A surface that mixes greasy patches with scattered charges poses an awkward chemical problem: a binder has to cover the first without stranding the second away from water. The site here, on a bacterial N-acetyltransferase domain-containing protein, is such a surface, with aromatic rings and loops rich in proline and glycine beside acidic and basic side chains. All the structures and binding outcomes below come from computer prediction rather than measurement.

The target sequence is: MEVLLQCKPFQDFSPFELYDNLRLRSDVFVMEQNCVFLDLDNKDQFCHHVLLYQNGVLEASARIVPPGVSYAEASIGRVVTSKVVRGTGLGKQLMQASIDHCQKLFGPGPIKIGAQVYARKFYENLGFEQAGDVYDEDGIDHIHMIRR

The starting binder, an antibody Fv, is: VH: EVQLQQSGPELVQPGASVKISCKTSGYNFTYQFLHWVKQSHGKSLEWIGGIIILVDYPSYKQSFKDKATLTVDKSSSTAYMELNSLTSEDSAVYYCATWSQRYWGQGTLVTVSA VL: DILLTQSPAILSVSPGERVSFSCRASQSINNDLHWFQQRINGSPRLLIEYAKFAASGIPSRFSGSGSGTDFTLTINSVESEDIADYYCQQGEILRLTFGSGTKLEIK

Numbering runs sequentially along each chain. Binder residues are marked heavy or light, and all others belong to the target.

Does light F53→V improve predicted binding? No, it reduces it sharply. The phenylalanine, in CDR-L2, rests against target R148, and with valine no reliable complex emerges. A broad ring can lie along an arginine side chain, which a short, branched group probably cannot reach.

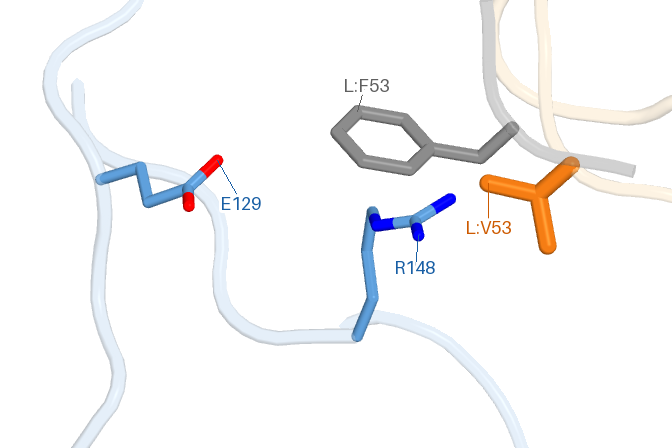
Light F53→V near target E129 and R148, with the old side chain gray, the new one orange and target residues blue. In every panel, a dashed line is a polar contact in that particular model; the discussion ignores those that don't recur across predictions.

How does heavy I52→F stack up against the starting design? Far behind it in predicted binding. This CDR-H2 isoleucine sits against target G68 and V69, and the mutant finds no convincing way to dock. Glycine lets a partner come close to the backbone, so there may be too little room for a ring.

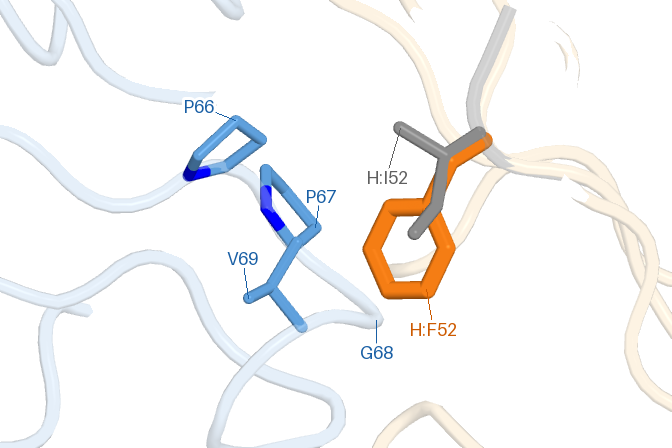
Heavy I52→F, overlaid on the earlier pose, beside target P66, P67, G68 and V69.

Should heavy S100→D count as a downgrade? Yes, a large one in the prediction. The CDR-H3 serine only grazes target P108 and P110, yet aspartate leaves the binding mode uncertain. Prolines offer a carboxylate neither a countercharge nor a hydrogen bond donor, so shedding its water here could be costly.

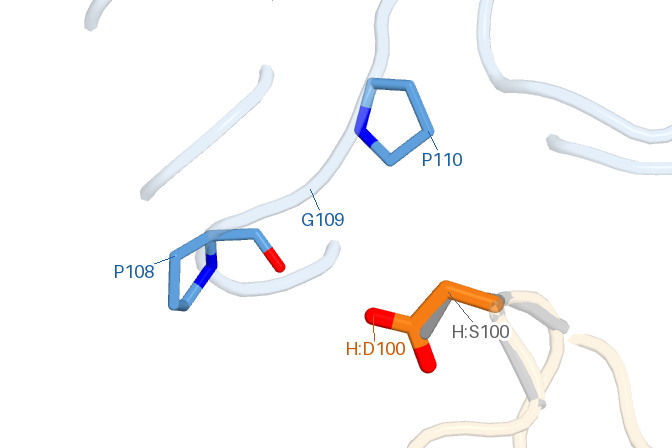
Heavy S100→D beside target P108, G109 and P110.

Is heavy W99→T expected to enhance binding? No, it weakens it greatly. This CDR-H3 tryptophan touches target P67, E73, A74, F106, G109 and P110, and hydrogen bonds to the F106 backbone. Threonine yields no dependable complex, presumably because it is much too small to bridge those surfaces.

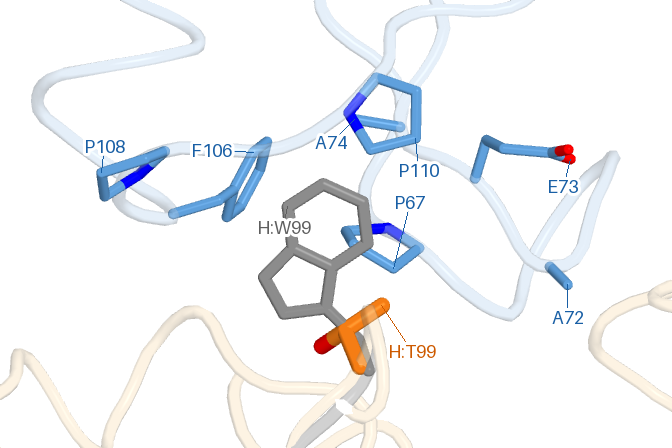
Heavy W99→T, overlaid on the earlier pose, among target residues including P67, E73, F106 and P110.

How does a mutant combining heavy L54→I, heavy V55→I and light D32→F compare with the starting design? It comes out ahead in predicted binding. In CDR-H2, heavy I54 packs against target F46, which leucine only brushed, and heavy I55 keeps the valine's contact with that ring. In CDR-L1, the aspartate had a salt bridge to target K112 but sat near the like charge of E73. Phenylalanine instead lies against K112 and A131.

Elsewhere, heavy S100 gains a hydrogen bond to the target P108 backbone, light E49 meets R148, and light F53 reaches E129. Light E92 loses its own bridge to K112, while heavy F33 and heavy I52 slip off G68 and V69, respectively. Better packing and less repulsion may outweigh the lost bridges, though no single replacement can take the credit. All three carry forward.

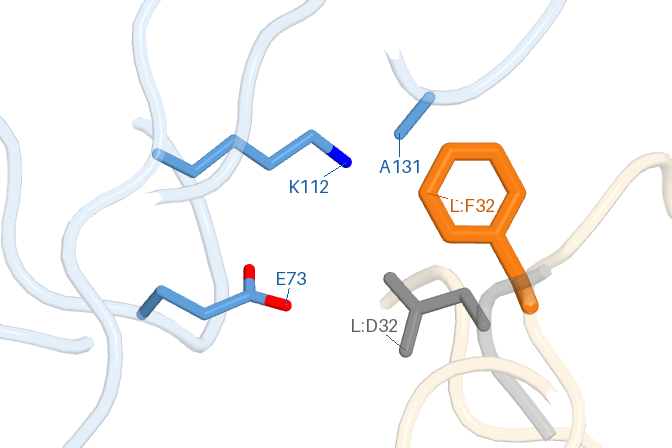
Light D32→F with target E73, K112 and A131.

Is light N31→K a step down from the best design so far? No, it is a predicted upgrade, and it stays. The CDR-L1 asparagine hardly met target A131 and G132, whereas the lysine forms a backbone-to-backbone hydrogen bond with A131. Heavy F33 and heavy I52 regain G68 and V69, although heavy R102 drifts near the like charge of R148. Since the new bond uses no side-chain atoms, the benefit may come from how the loop settles.

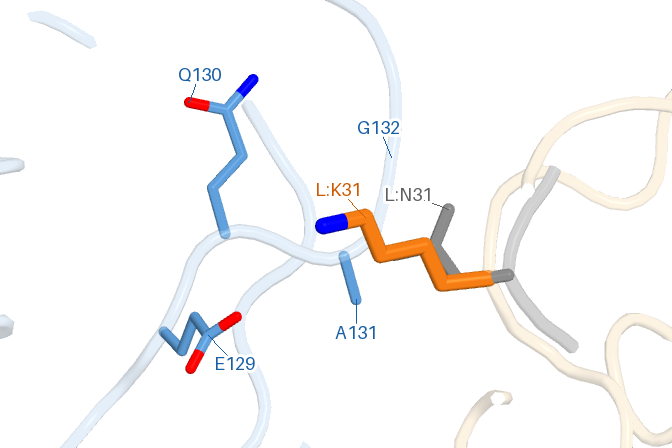
Light N31→K alongside target E129, Q130, A131 and G132.

Does heavy Y31→L strengthen modelled binding? No, it weakens it. The CDR-H1 tyrosine lies against target H48 and F106. Leucine keeps F106 but trades H48 for L105. A patch with two aromatic residues may suit the flat, polar-tipped tyrosine better than a branched hydrocarbon.

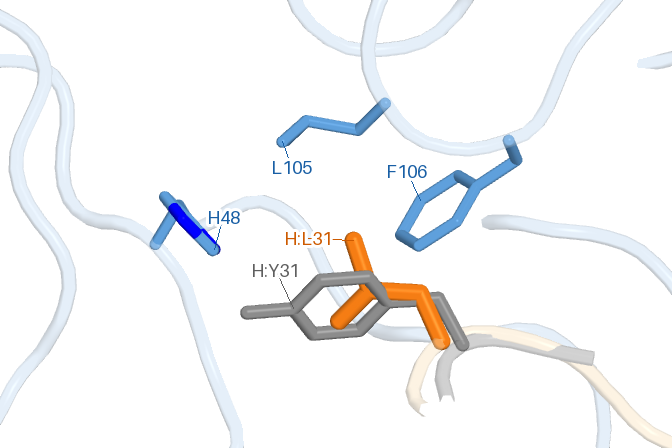
Heavy Y31→L against target H48, L105 and F106.

Where do heavy Y31→W, heavy I52→V and light Y50→R together stand against the best design so far? Far behind in predicted binding, with no trustworthy docking arrangement. The mutant enlarges the ring at target H48 and F106 and trims the side chain at G68 and V69. It also removes a CDR-L2 tyrosine that hydrogen bonds to E73 and packs against E73, P110 and I146. Arginine could in principle pair with E73 but might cover its nonpolar neighbors poorly. This mutant alone cannot assign the blame.

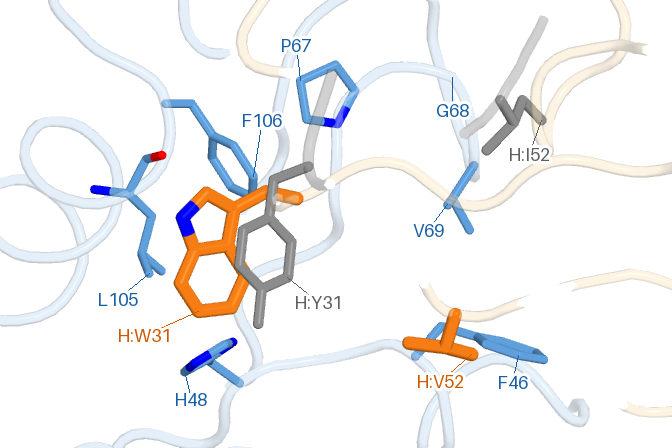
Heavy Y31→W and heavy I52→V, with target residues including H48, G68, V69 and F106.

Should heavy F33→Y be considered a downgrade? No, the prediction makes it essentially a lateral move. Either ring at this CDR-H1 position rests on target P67 and G68, so the added hydroxyl seems to find nothing useful to do. Phenylalanine stays.

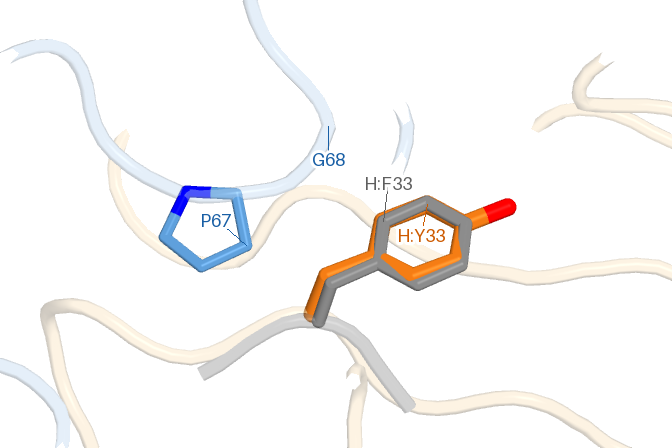
Heavy F33→Y next to target P67 and G68.

Does heavy I52→V, on its own, enhance predicted binding? Yes, and it joins the best design so far. Valine keeps target G68 and gives up V69, while heavy F33 picks up A72 and heavy I54 picks up P66. A smaller side chain may let its neighbors settle closer, which fits the poor showing of phenylalanine here. The earlier triple mutant containing this valine therefore probably suffered from one or both of its other replacements.

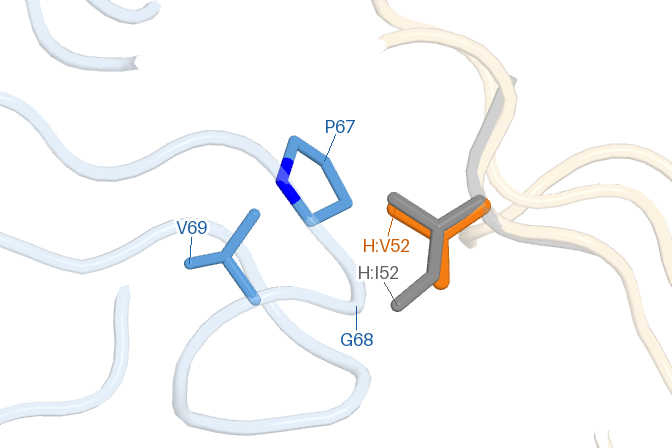
Heavy I52→V beside target P67, G68 and V69.

How does light A55→M measure up to the best design so far? Roughly level in computed binding. The CDR-L2 alanine just skims target R148, and methionine makes no lasting contact, so the extra length appears wasted. Heavy Y27 also loses touch with G107. Alanine is kept.

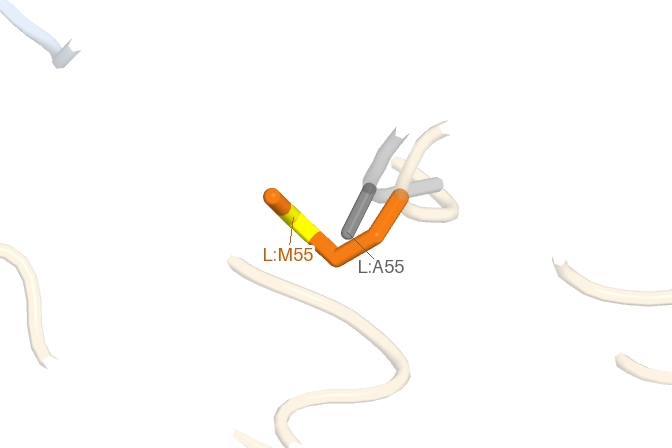
Light A55→M, with no target residue close enough to be drawn.

Would heavy Y31→F, light F53→V and light E92→V together be a downgrade? Yes, a steep predicted one, with no well-defined complex. The heavy tyrosine, now against target L105 and F106, loses its hydroxyl, and the CDR-L3 glutamate had only a marginal contact with K112. Light F53, which spans E129 and R148, is the natural suspect because the same replacement was so damaging alone, but the other two are not cleared.

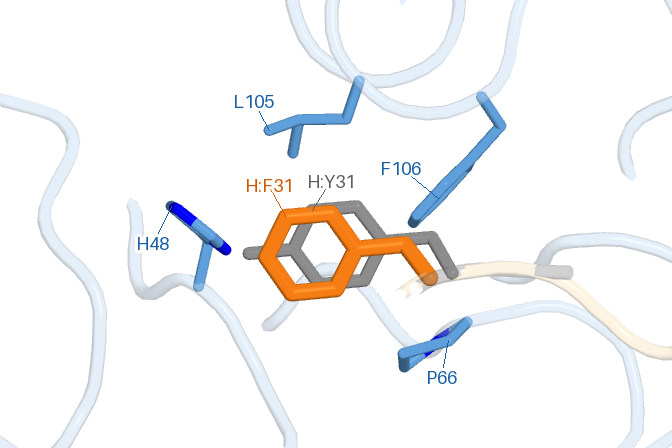
Heavy Y31→F, overlaid on the earlier pose, near target H48, P66, L105 and F106.

Do heavy Y27→F, heavy Y31→M and light K52→T improve expected binding? No, they reduce it. Heavy Y27, in CDR-H1, lay against target G107 and P108, where phenylalanine holds no steady contact. Methionine keeps F106 and exchanges L105 for H48. In CDR-L2, threonine forfeits the lysine's salt bridge to E129. Heavy F33 also leaves A72, and light K31 loses its backbone bond to A131. Any of these changes could contribute.

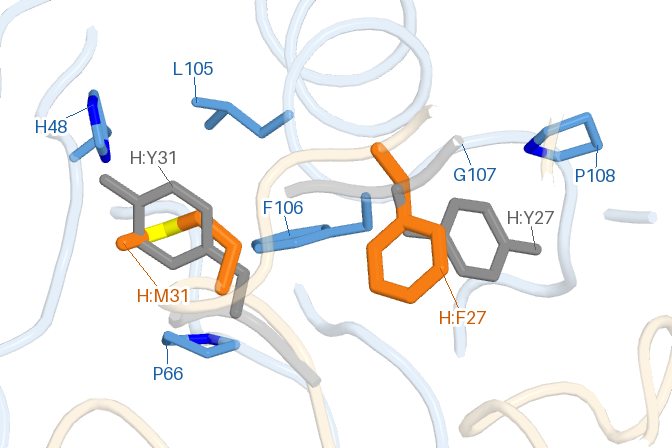
Heavy Y31→M and heavy Y27→F, with target residues including H48, F106, G107 and P108.

How do heavy Y31→W, heavy R102→T and light Y50→I stack up against the best design so far? Far behind it in predicted binding. Tryptophan touches more of the target than tyrosine did, reaching F46, H48, P66 and F106, while the CDR-H3 threonine meets P108 where arginine met G109. Isoleucine keeps P110 and I146 but loses both the packing and the hydrogen bond at E73. Heavy F33, heavy I54 and light N30 also let go of A72, P66 and G132, respectively. Losing the E73 bond or crowding from the tryptophan could each explain the drop, and wider contact at one position evidently guarantees little.

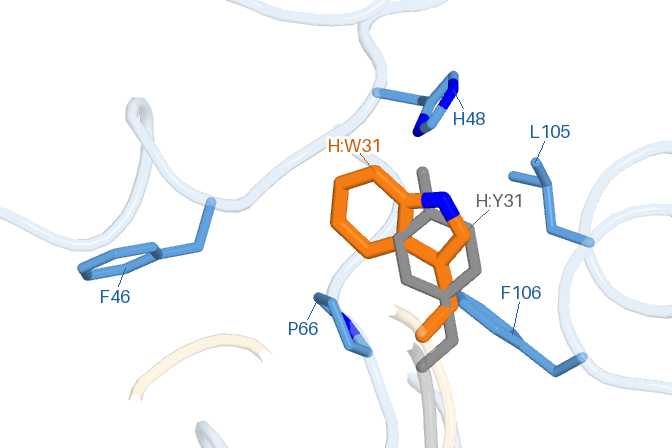
Heavy Y31→W among target F46, H48, P66, L105 and F106.

The best design overall carries heavy I52→V, L54→I and V55→I with light N31→K and D32→F. Its modelled interface is confident, and its predicted binding is far better than the starting design's.

Its sequence is: VH: EVQLQQSGPELVQPGASVKISCKTSGYNFTYQFLHWVKQSHGKSLEWIGGIVIIIDYPSYKQSFKDKATLTVDKSSSTAYMELNSLTSEDSAVYYCATWSQRYWGQGTLVTVSA VL: DILLTQSPAILSVSPGERVSFSCRASQSINKFLHWFQQRINGSPRLLIEYAKFAASGIPSRFSGSGSGTDFTLTINSVESEDIADYYCQQGEILRLTFGSGTKLEIK

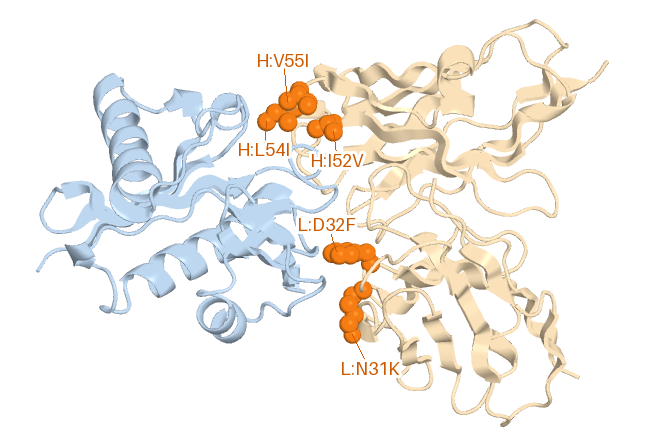
The whole final complex, with the target pale blue, the binder pale orange and side chains that differ from the start as orange spheres.

For this target, the predictions favor an interface built on aromatic rings: heavy W99 between P67, F106 and P110, heavy Y31 at L105 and F106, and light F53 along R148. Heavy position 33 accepts phenylalanine or tyrosine over P67 and G68, while heavy position 52 prefers a compact valine at G68. Lysine is favored at light position 31, whose backbone bonds to A131.

With support only from combined replacements, the predictions also favor heavy I54 and I55 against target F46, light F32 against K112, and keeping heavy Y27 at G107 and P108, light Y50 at E73 and light K52 at E129. They argue against shrinking the main rings, putting a bulky ring at heavy position 52, or placing a negative charge at heavy position 100 beside the target's prolines.